A tryptophan on a short helix marked the site, lying beside a proline and an exposed strand edge. The target was a bacterial gamma-butyrobetaine hydroxylase-like N-terminal domain-containing protein, and its partner was a 63-residue minibinder. Every structure and outcome here came from computational prediction, and none was confirmed by experiment.

Target sequence: MAGLKPNTPQPTALTLHQGARMLDIAFDDGSAFSLPCEYLRVYSPSAEVRGHGAGPGVLQTGKREVNIVAIEPVGNYAVKLVFDDGHDSGLYSWDWLFELGRDQTTLWQDYLDKLTAHGASRDQSSNASRDRLDNASRAPQRHD

Starting binder: QKKLIRKALEKFREELKKGEEEALLLIIYKGKFQIFPVPDKNKEYKKQMERLEKFLEEVEKEQ

Backbone model:
């Protein structure tokens, strides 16, 4: 299987729940994960997100409500996830999906820590409502 | 693996019967992909149910 590491568990079923914005993945080793669409979006393996090589990539913000609208098989080793924010450049290999599932708690906390460090939010600009009007011009959501 | 696939197919069938769940199922079986996309309209619902039932029968008949 091209593009996969040795001994990578193989998925048997992927179920996209658009109402819940969740992707459920079952692997042939018996493991199973429920991955939020937001989590998949902010950890997209695309160059647009990963940026320059080994760096942490481009911090994704405002993705709380993002949904997946299509799943497209790619070879025998990956799927392309098409998001409703227009992002469709991430090829999610089986080993990446397994890593995302296995390390979900740690990776999600890492993402939240980066948001805090950059004064950024999971919410689009409407989250500025937590700031008073006199603070609106300096709200964290303008971190870009 | 066969049990996991049957469970996923049966759950998806129940979601389709409800008509309000927007769910897509992708099954990987014997190295091939089977995709059951979200039905657009009632016309495709019957076609999707027929495909799903046929695939369930095929899986059930395997050893």
């Amino acid at each position: 299987m091209a593009g996969l590491k040795p001994n990578t568990p193989q998925p048997t079923a992927l179920t996209l729940h658009q109402g819940a914005r969740m992707l459920d993945i079952a692997f042939d080793d018996g493991s199973a994960f429920s991955l939020p669409c937001e989590y998949l979006r902010v950890y997209s393996p695309s160059a647009e997100v990963r940026g320059h090589g080994a760096g942490p990539g481009v911090l994704q913000t405002g993705k709380r409500e993002v949904n997946i609208v299509a799943i497209e098989p790619v070879g025998n080793y990956a799927v392309k996830l098409v998001f409703d924010d227009g992002h469709d450049s991430g090829l999610y290999s089986w080993d990446w999906l397994f890593e995302l599932g296995r390390d979900q708690t740690t990776l999600w906390q890492d993402y939240l820590d980066k948001l805090t460090a950059h004064g950024a939010s999971r919410d689009q600009s409407s989250n500025a409502s937590r700031d008073r009007l006199d603070n609106a011009s300096r709200a964290p959501q303008r971190h870009d | 693996q066969k049990k996991l696939i049957r469970k996923a197919l049966e759950k998806f069938r129940e979601e389709l019967k409800k008509g309000e769940e927007e769910a897509l199922l992708l099954i990987i079986y014997k190295g091939k992909f089977q995709i059951f996309p979200v039905p657009d309209k009632n016309k495709e619902y019957k076609k999707q149910m027929e495909r799903l039932e046929k695939f369930l029968e095929e899986v059930e008949k395997e050893q």

In the starting model, the binder's first strand ran along the target's edge, with L24, L26 and I28 making backbone hydrogen bonds to target L16, L14 and T12. From the binder's second strand, F33 and I35 rested on target P73, and both I28 and F33 reached the tryptophan, W94.

The first variant combined E22S and L24Y. The backbone of loop residue E22 had bonded to target Q18, while L24 had paired with target L16 and leaned on I71. With both introduced, binding was predicted to weaken, and the start remained the running best. No reliable pose emerged. Tyrosine may have been too bulky beside I71, but the two effects could not be separated.

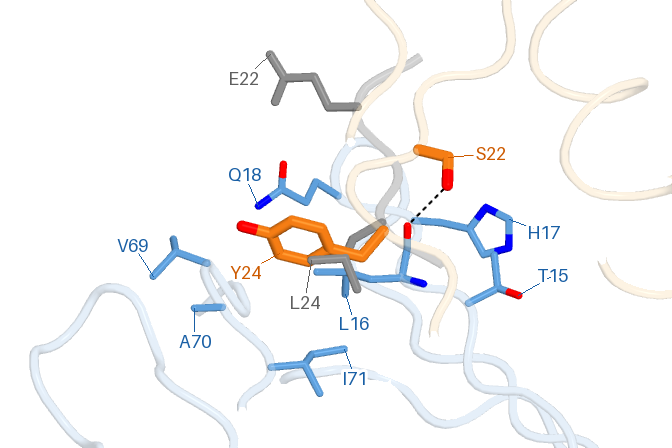
E22S and L24Y near target L16, Q18 and I71, with old side chains gray, new ones orange and target residues blue. These views use one predicted model apiece and draw its polar contacts as dashes; the discussion ignores those that don't recur across predictions.

Q1K changed the binder's first residue, which had rested against target T12. Predicted affinity decreased relative to the running best. The binder could not be placed with confidence, so no contacts explained the loss.

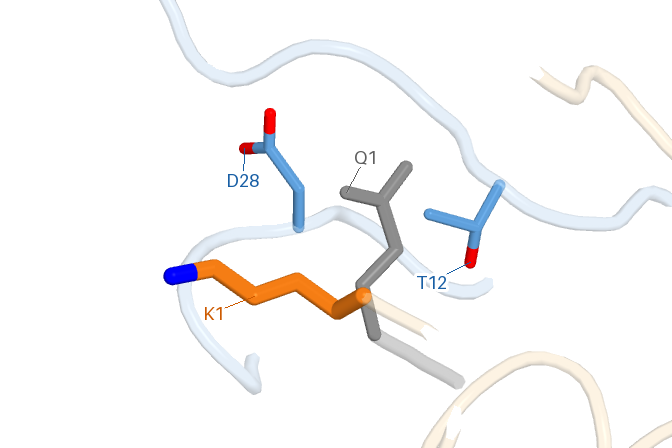
Q1K beside target T12 and D28.

A23R and L24I altered the first strand, where A23 had grazed target L16 and H17, and L24 had met L16 and I71. Compared with the running best, the pair produced far looser predicted binding. The pose was uncertain. Either a long charged side chain or a branch close to the backbone could have disturbed the fit.

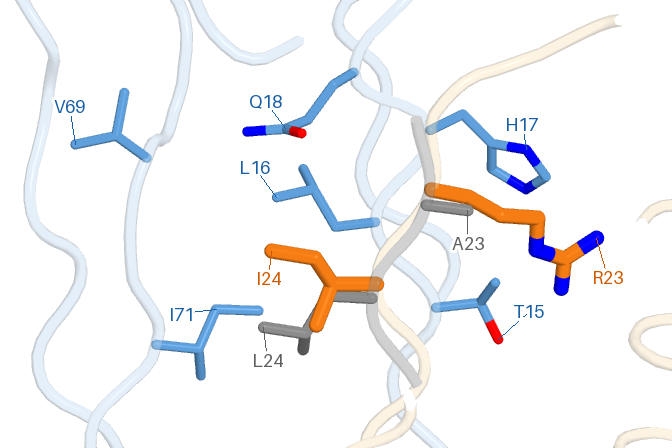
A23R and L24I near target L16, H17 and I71.

K11N replaced a lysine in the first helix that had only brushed target D24. For this replacement, the model expected binding to hold about level, and K11 stayed. The asparagine kept no consistent contact, suggesting that the lysine's approach to the aspartate had contributed little.

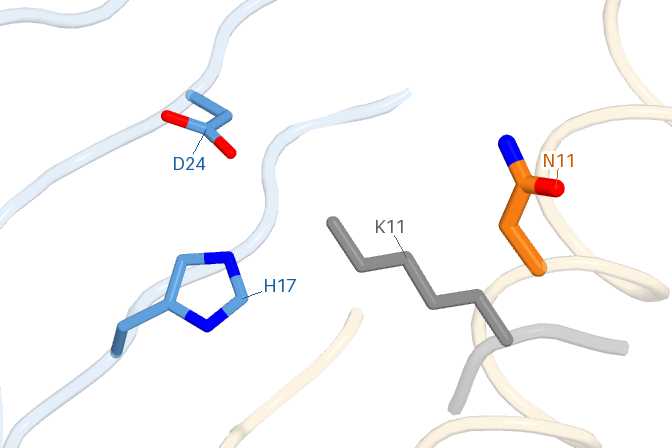
K11N near target H17 and D24.

Farther along that helix, E15Y replaced a glutamate in glancing contact with target H17. The modeling suggested that it loosened binding versus the running best. No dependable pose was available to show why, though the large ring may have fitted poorly.

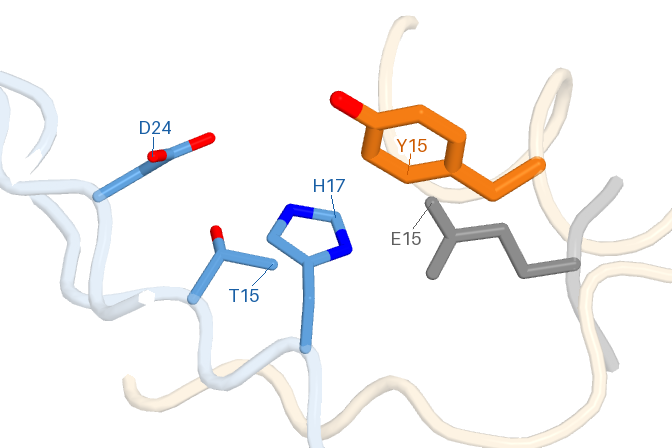
E15Y near target T15, H17 and D24.

E15I replaced the same glutamate at the fringe of target H17. With isoleucine introduced, binding was predicted to improve, and this became the running best. I15 still only grazed the histidine, so the contacts did not explain the gain. Perhaps a compact nonpolar group suited the spot better than either a carboxylate or a ring.

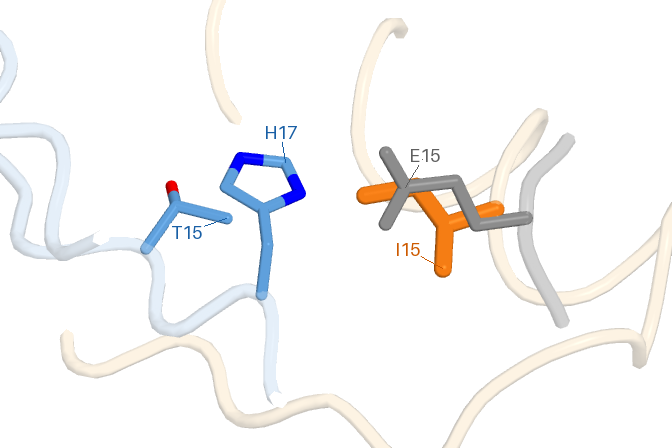
E15I near target T15 and H17.

A23L and I27V came together in the first strand. A23 had lightly touched target L16 and Q18, and I27 had lain against A13. Predicted affinity decreased sharply relative to the running best, and the model settled on no clear pose. Crowding at position 23 and lost packing at 27 were both plausible causes.

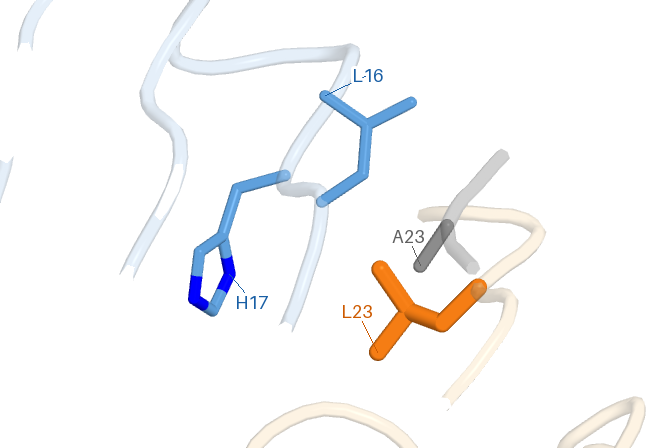
A23L near target L16 and H17.

I28L changed a strand residue that had nestled against target P11, T12 and W94 while bonding to the T12 backbone. Compared with the running best, it produced looser predicted binding. Leucine kept the backbone bond but lost the packing, and binder F33 lost its contact with target N76. Because leucine and isoleucine are isomers, the likely cause was shape: isoleucine branches nearer the backbone and apparently filled this corner better.

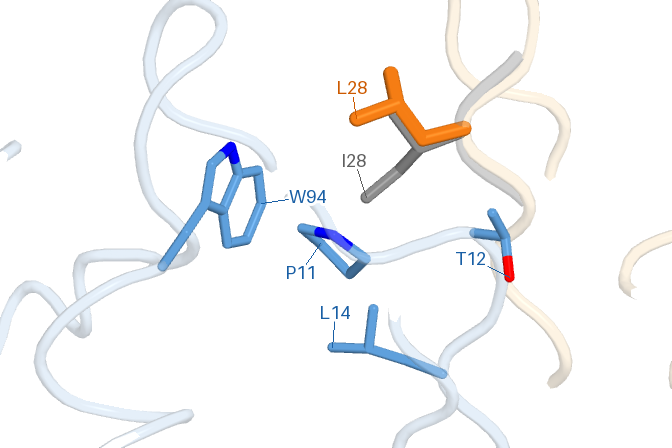
I28L among target P11, T12, L14 and W94.

E22K reversed the charge of a loop residue that had bonded to the backbone of target Q18 and also pressed against it. The model expected binding to rise, and K22 joined I15 in the running best. Lysine retained only the backbone bond. Elsewhere, binder L4 gained contact with target D28, while binder L25 and I27 eased away from T15 and A13. The benefit may have come from altered charge balance or a small shift in seating, since no new salt bridge appeared.

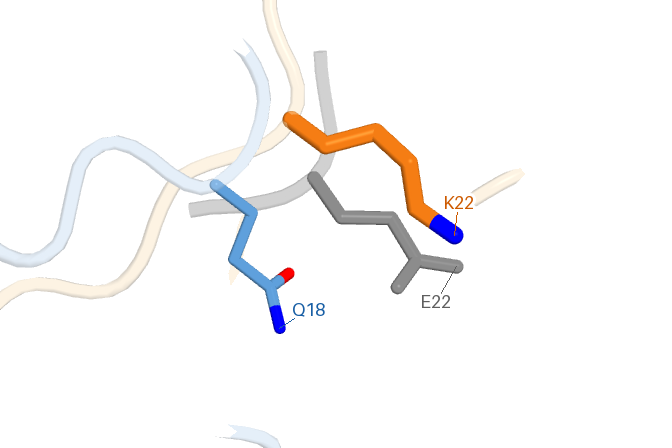
E22K beside target Q18.

Y29K replaced a first-strand tyrosine that had no lasting contact with the target. The modeling suggested that it greatly loosened binding, and no trustworthy pose remained. Interface contacts could not account for this; the tyrosine may instead have supported the binder's own fold.

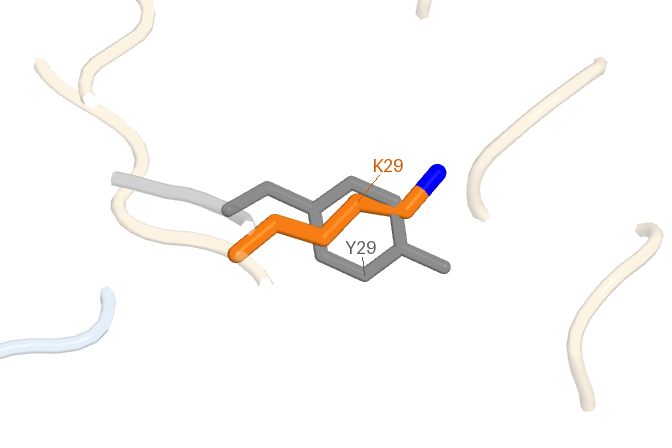
Y29K, with no target residue close enough to be drawn.

E21T changed a loop glutamate that had both hydrogen-bonded to target H17 and lain against it. With threonine introduced, binding was predicted to weaken greatly. The binder's placement became uncertain. Threonine is shorter and uncharged, and probably could not reproduce the carboxylate's interaction with the histidine ring.

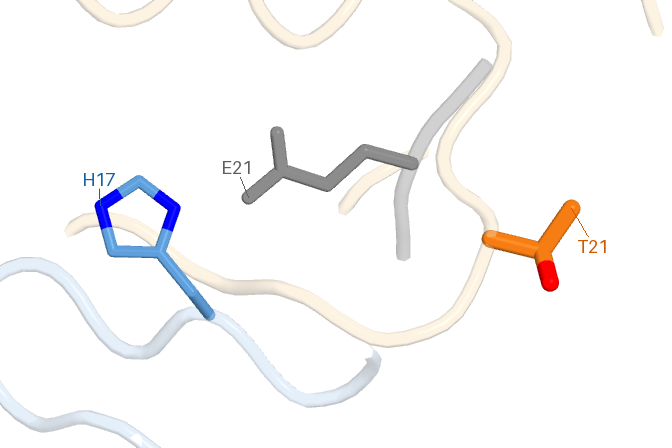
E21T laid onto the earlier design's pose, beside target H17.

L16M altered a residue in the binder's first helix that had made no regular target contact. Predicted affinity decreased relative to the running best. Methionine made none either, so the cause was unclear, although its greater flexibility might have affected packing within the binder.

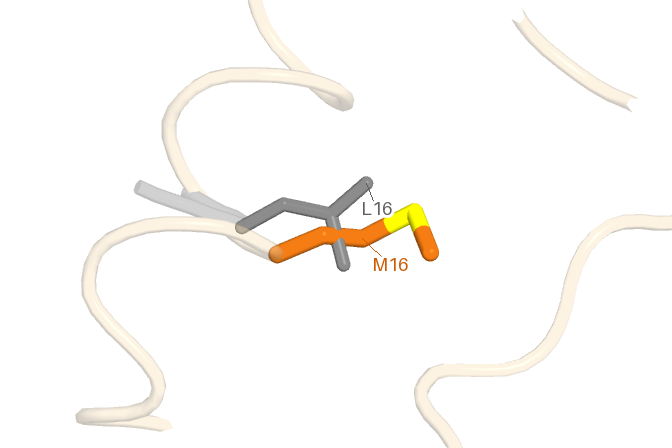
Binder L16M, with no target residue near enough to appear.

Q1D was paired with F33Q. By then Q1 had no stable target contact, whereas F33 lay against target P73 and W94. Compared with the running best, the pair produced far looser predicted binding. D1 skimmed target T12. Q33 kept P73 and hydrogen-bonded to the target G75 backbone but lost W94, while binder K22 and L25 gained packing against Q18 and T15. Losing the aromatic contact with tryptophan probably outweighed these additions, although Q1D could also have contributed.

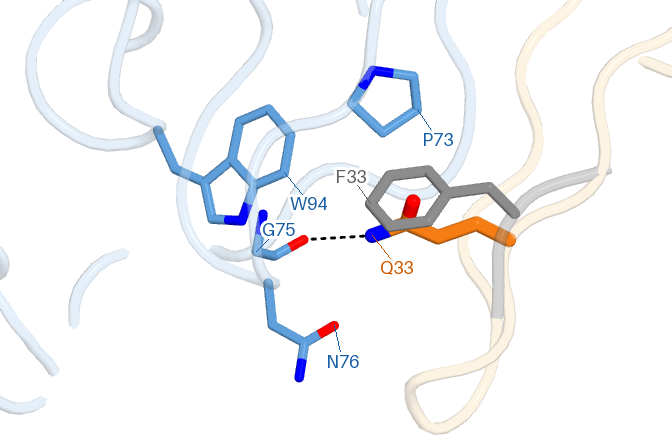
F33Q among target P73, G75, N76 and W94.

L25P and F33Y changed both strands. L25 had grazed target A13, L14 and T15, and F33 had covered P73 and W94. For this pair, the model expected binding to fall steeply, and it offered no convincing pose. Proline lacks an amide hydrogen and restricts the backbone, so it may have distorted the pairing strand. The tyrosine's own effect remained unknown.

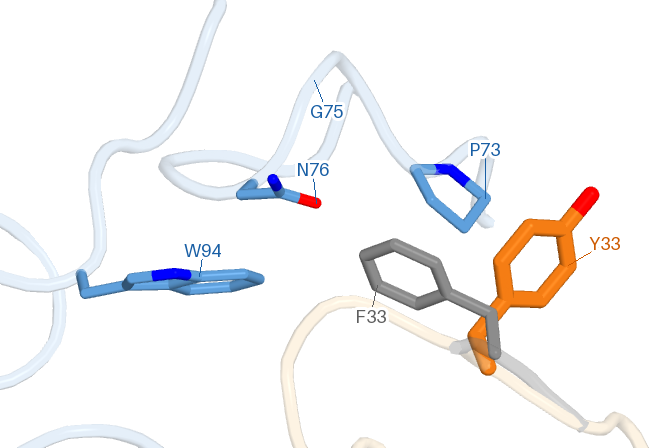
F33Y among target P73, G75, N76 and W94.

E21R returned to the glutamate that had hydrogen-bonded to target H17. The modeled complex suggested that it loosened binding versus the running best. Arginine found no steady partner, but binder E20 now bonded to H17, I15 settled against that histidine, and K22 against target Q18. These neighbors may have partly compensated, which would fit a smaller loss than with threonine.

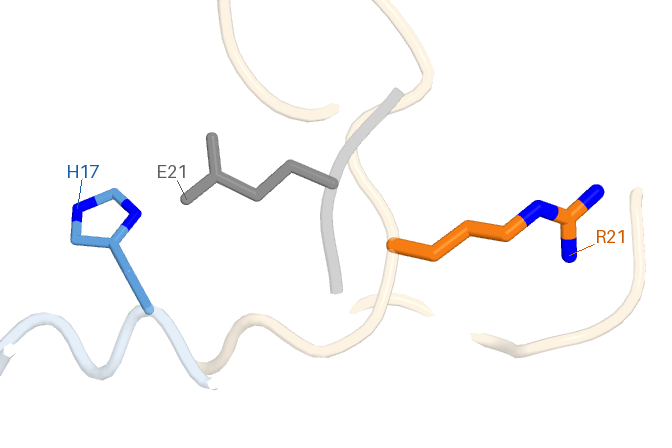
E21R beside target H17.

Q1S and L4I changed the binder's amino-terminal end. Q1 had lacked a consistent contact, while L4, in the first helix, had touched target T12 and D28. With both introduced, binding was predicted to improve, and both entered the running best. S1 brushed T12 and D28, I4 kept the packing against D28 alone, and binder I27 regained target A13. The helix end may have seated more comfortably, but neither replacement could be credited separately.

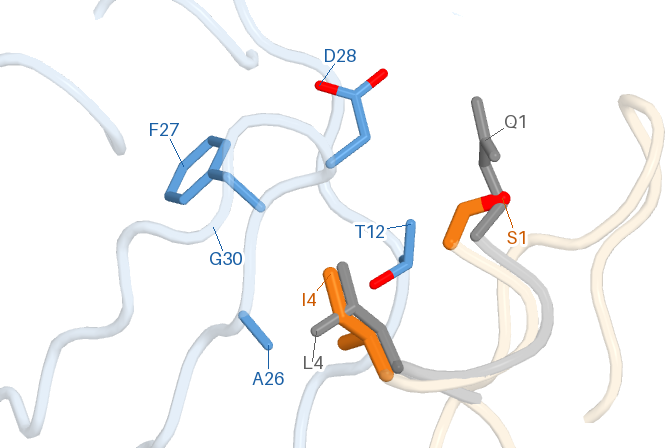
Q1S and L4I near target T12, A26 and D28.

E21L put a nonpolar side chain in place of the glutamate still bonded to target H17. Predicted affinity decreased greatly relative to the running best, and the pose was unresolved. Leucine's side chain cannot hydrogen-bond, so this result, with those for threonine and arginine, suggested that H17 favored an acceptor with glutamate's reach.

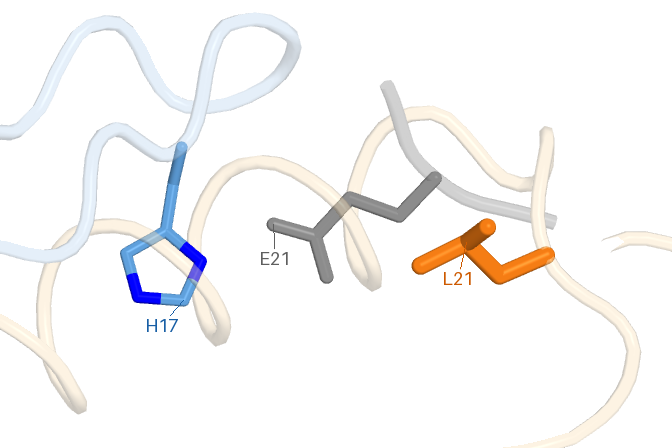
E21L laid onto the earlier design's pose, beside target H17.

The best design overall carried Q1S, L4I, E15I and E22K. Its predicted binding was far better than that of the start, and its interface was modeled with confidence.

Final binder: SKKIIRKALEKFREILKKGEEKALLLIIYKGKFQIFPVPDKNKEYKKQMERLEKFLEEVEKEQ

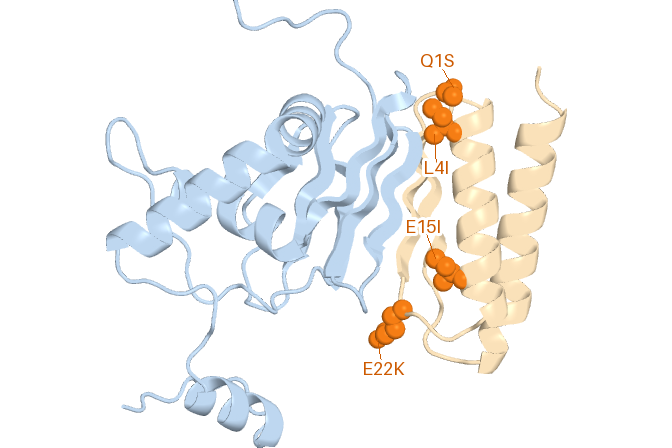
The whole final complex, with the target pale blue, the binder pale orange and side chains that differ from the start as orange spheres.

The predictions favored a binder that paired a strand with the target's edge, using the backbones of positions 22, 24, 26 and 28 to meet target Q18, L16, L14 and T12. Nonpolar side chains accompanied that pairing: leucines at 24 and 26 against target I71 and L14, and isoleucines at 27 and 35 against A13 and P73. Around target W94, the model preferred isoleucine to leucine at 28, and the best design kept phenylalanine at 33, though that position was only changed alongside others. At target H17, it preferred glutamate at binder position 21 to every alternative tried.

Around this core, the predictions favored isoleucine at 15, lysine at 22, and serine at 1 together with isoleucine at 4, while binder I5 stayed against target T12. They disfavored lysine at 1, tyrosine at 15 and, on the weaker evidence of paired replacements, added bulk at 23 or 24 and proline within the strand. They also favored keeping binder L16 and Y29, which mattered to the outcome despite having no steady contact with the target.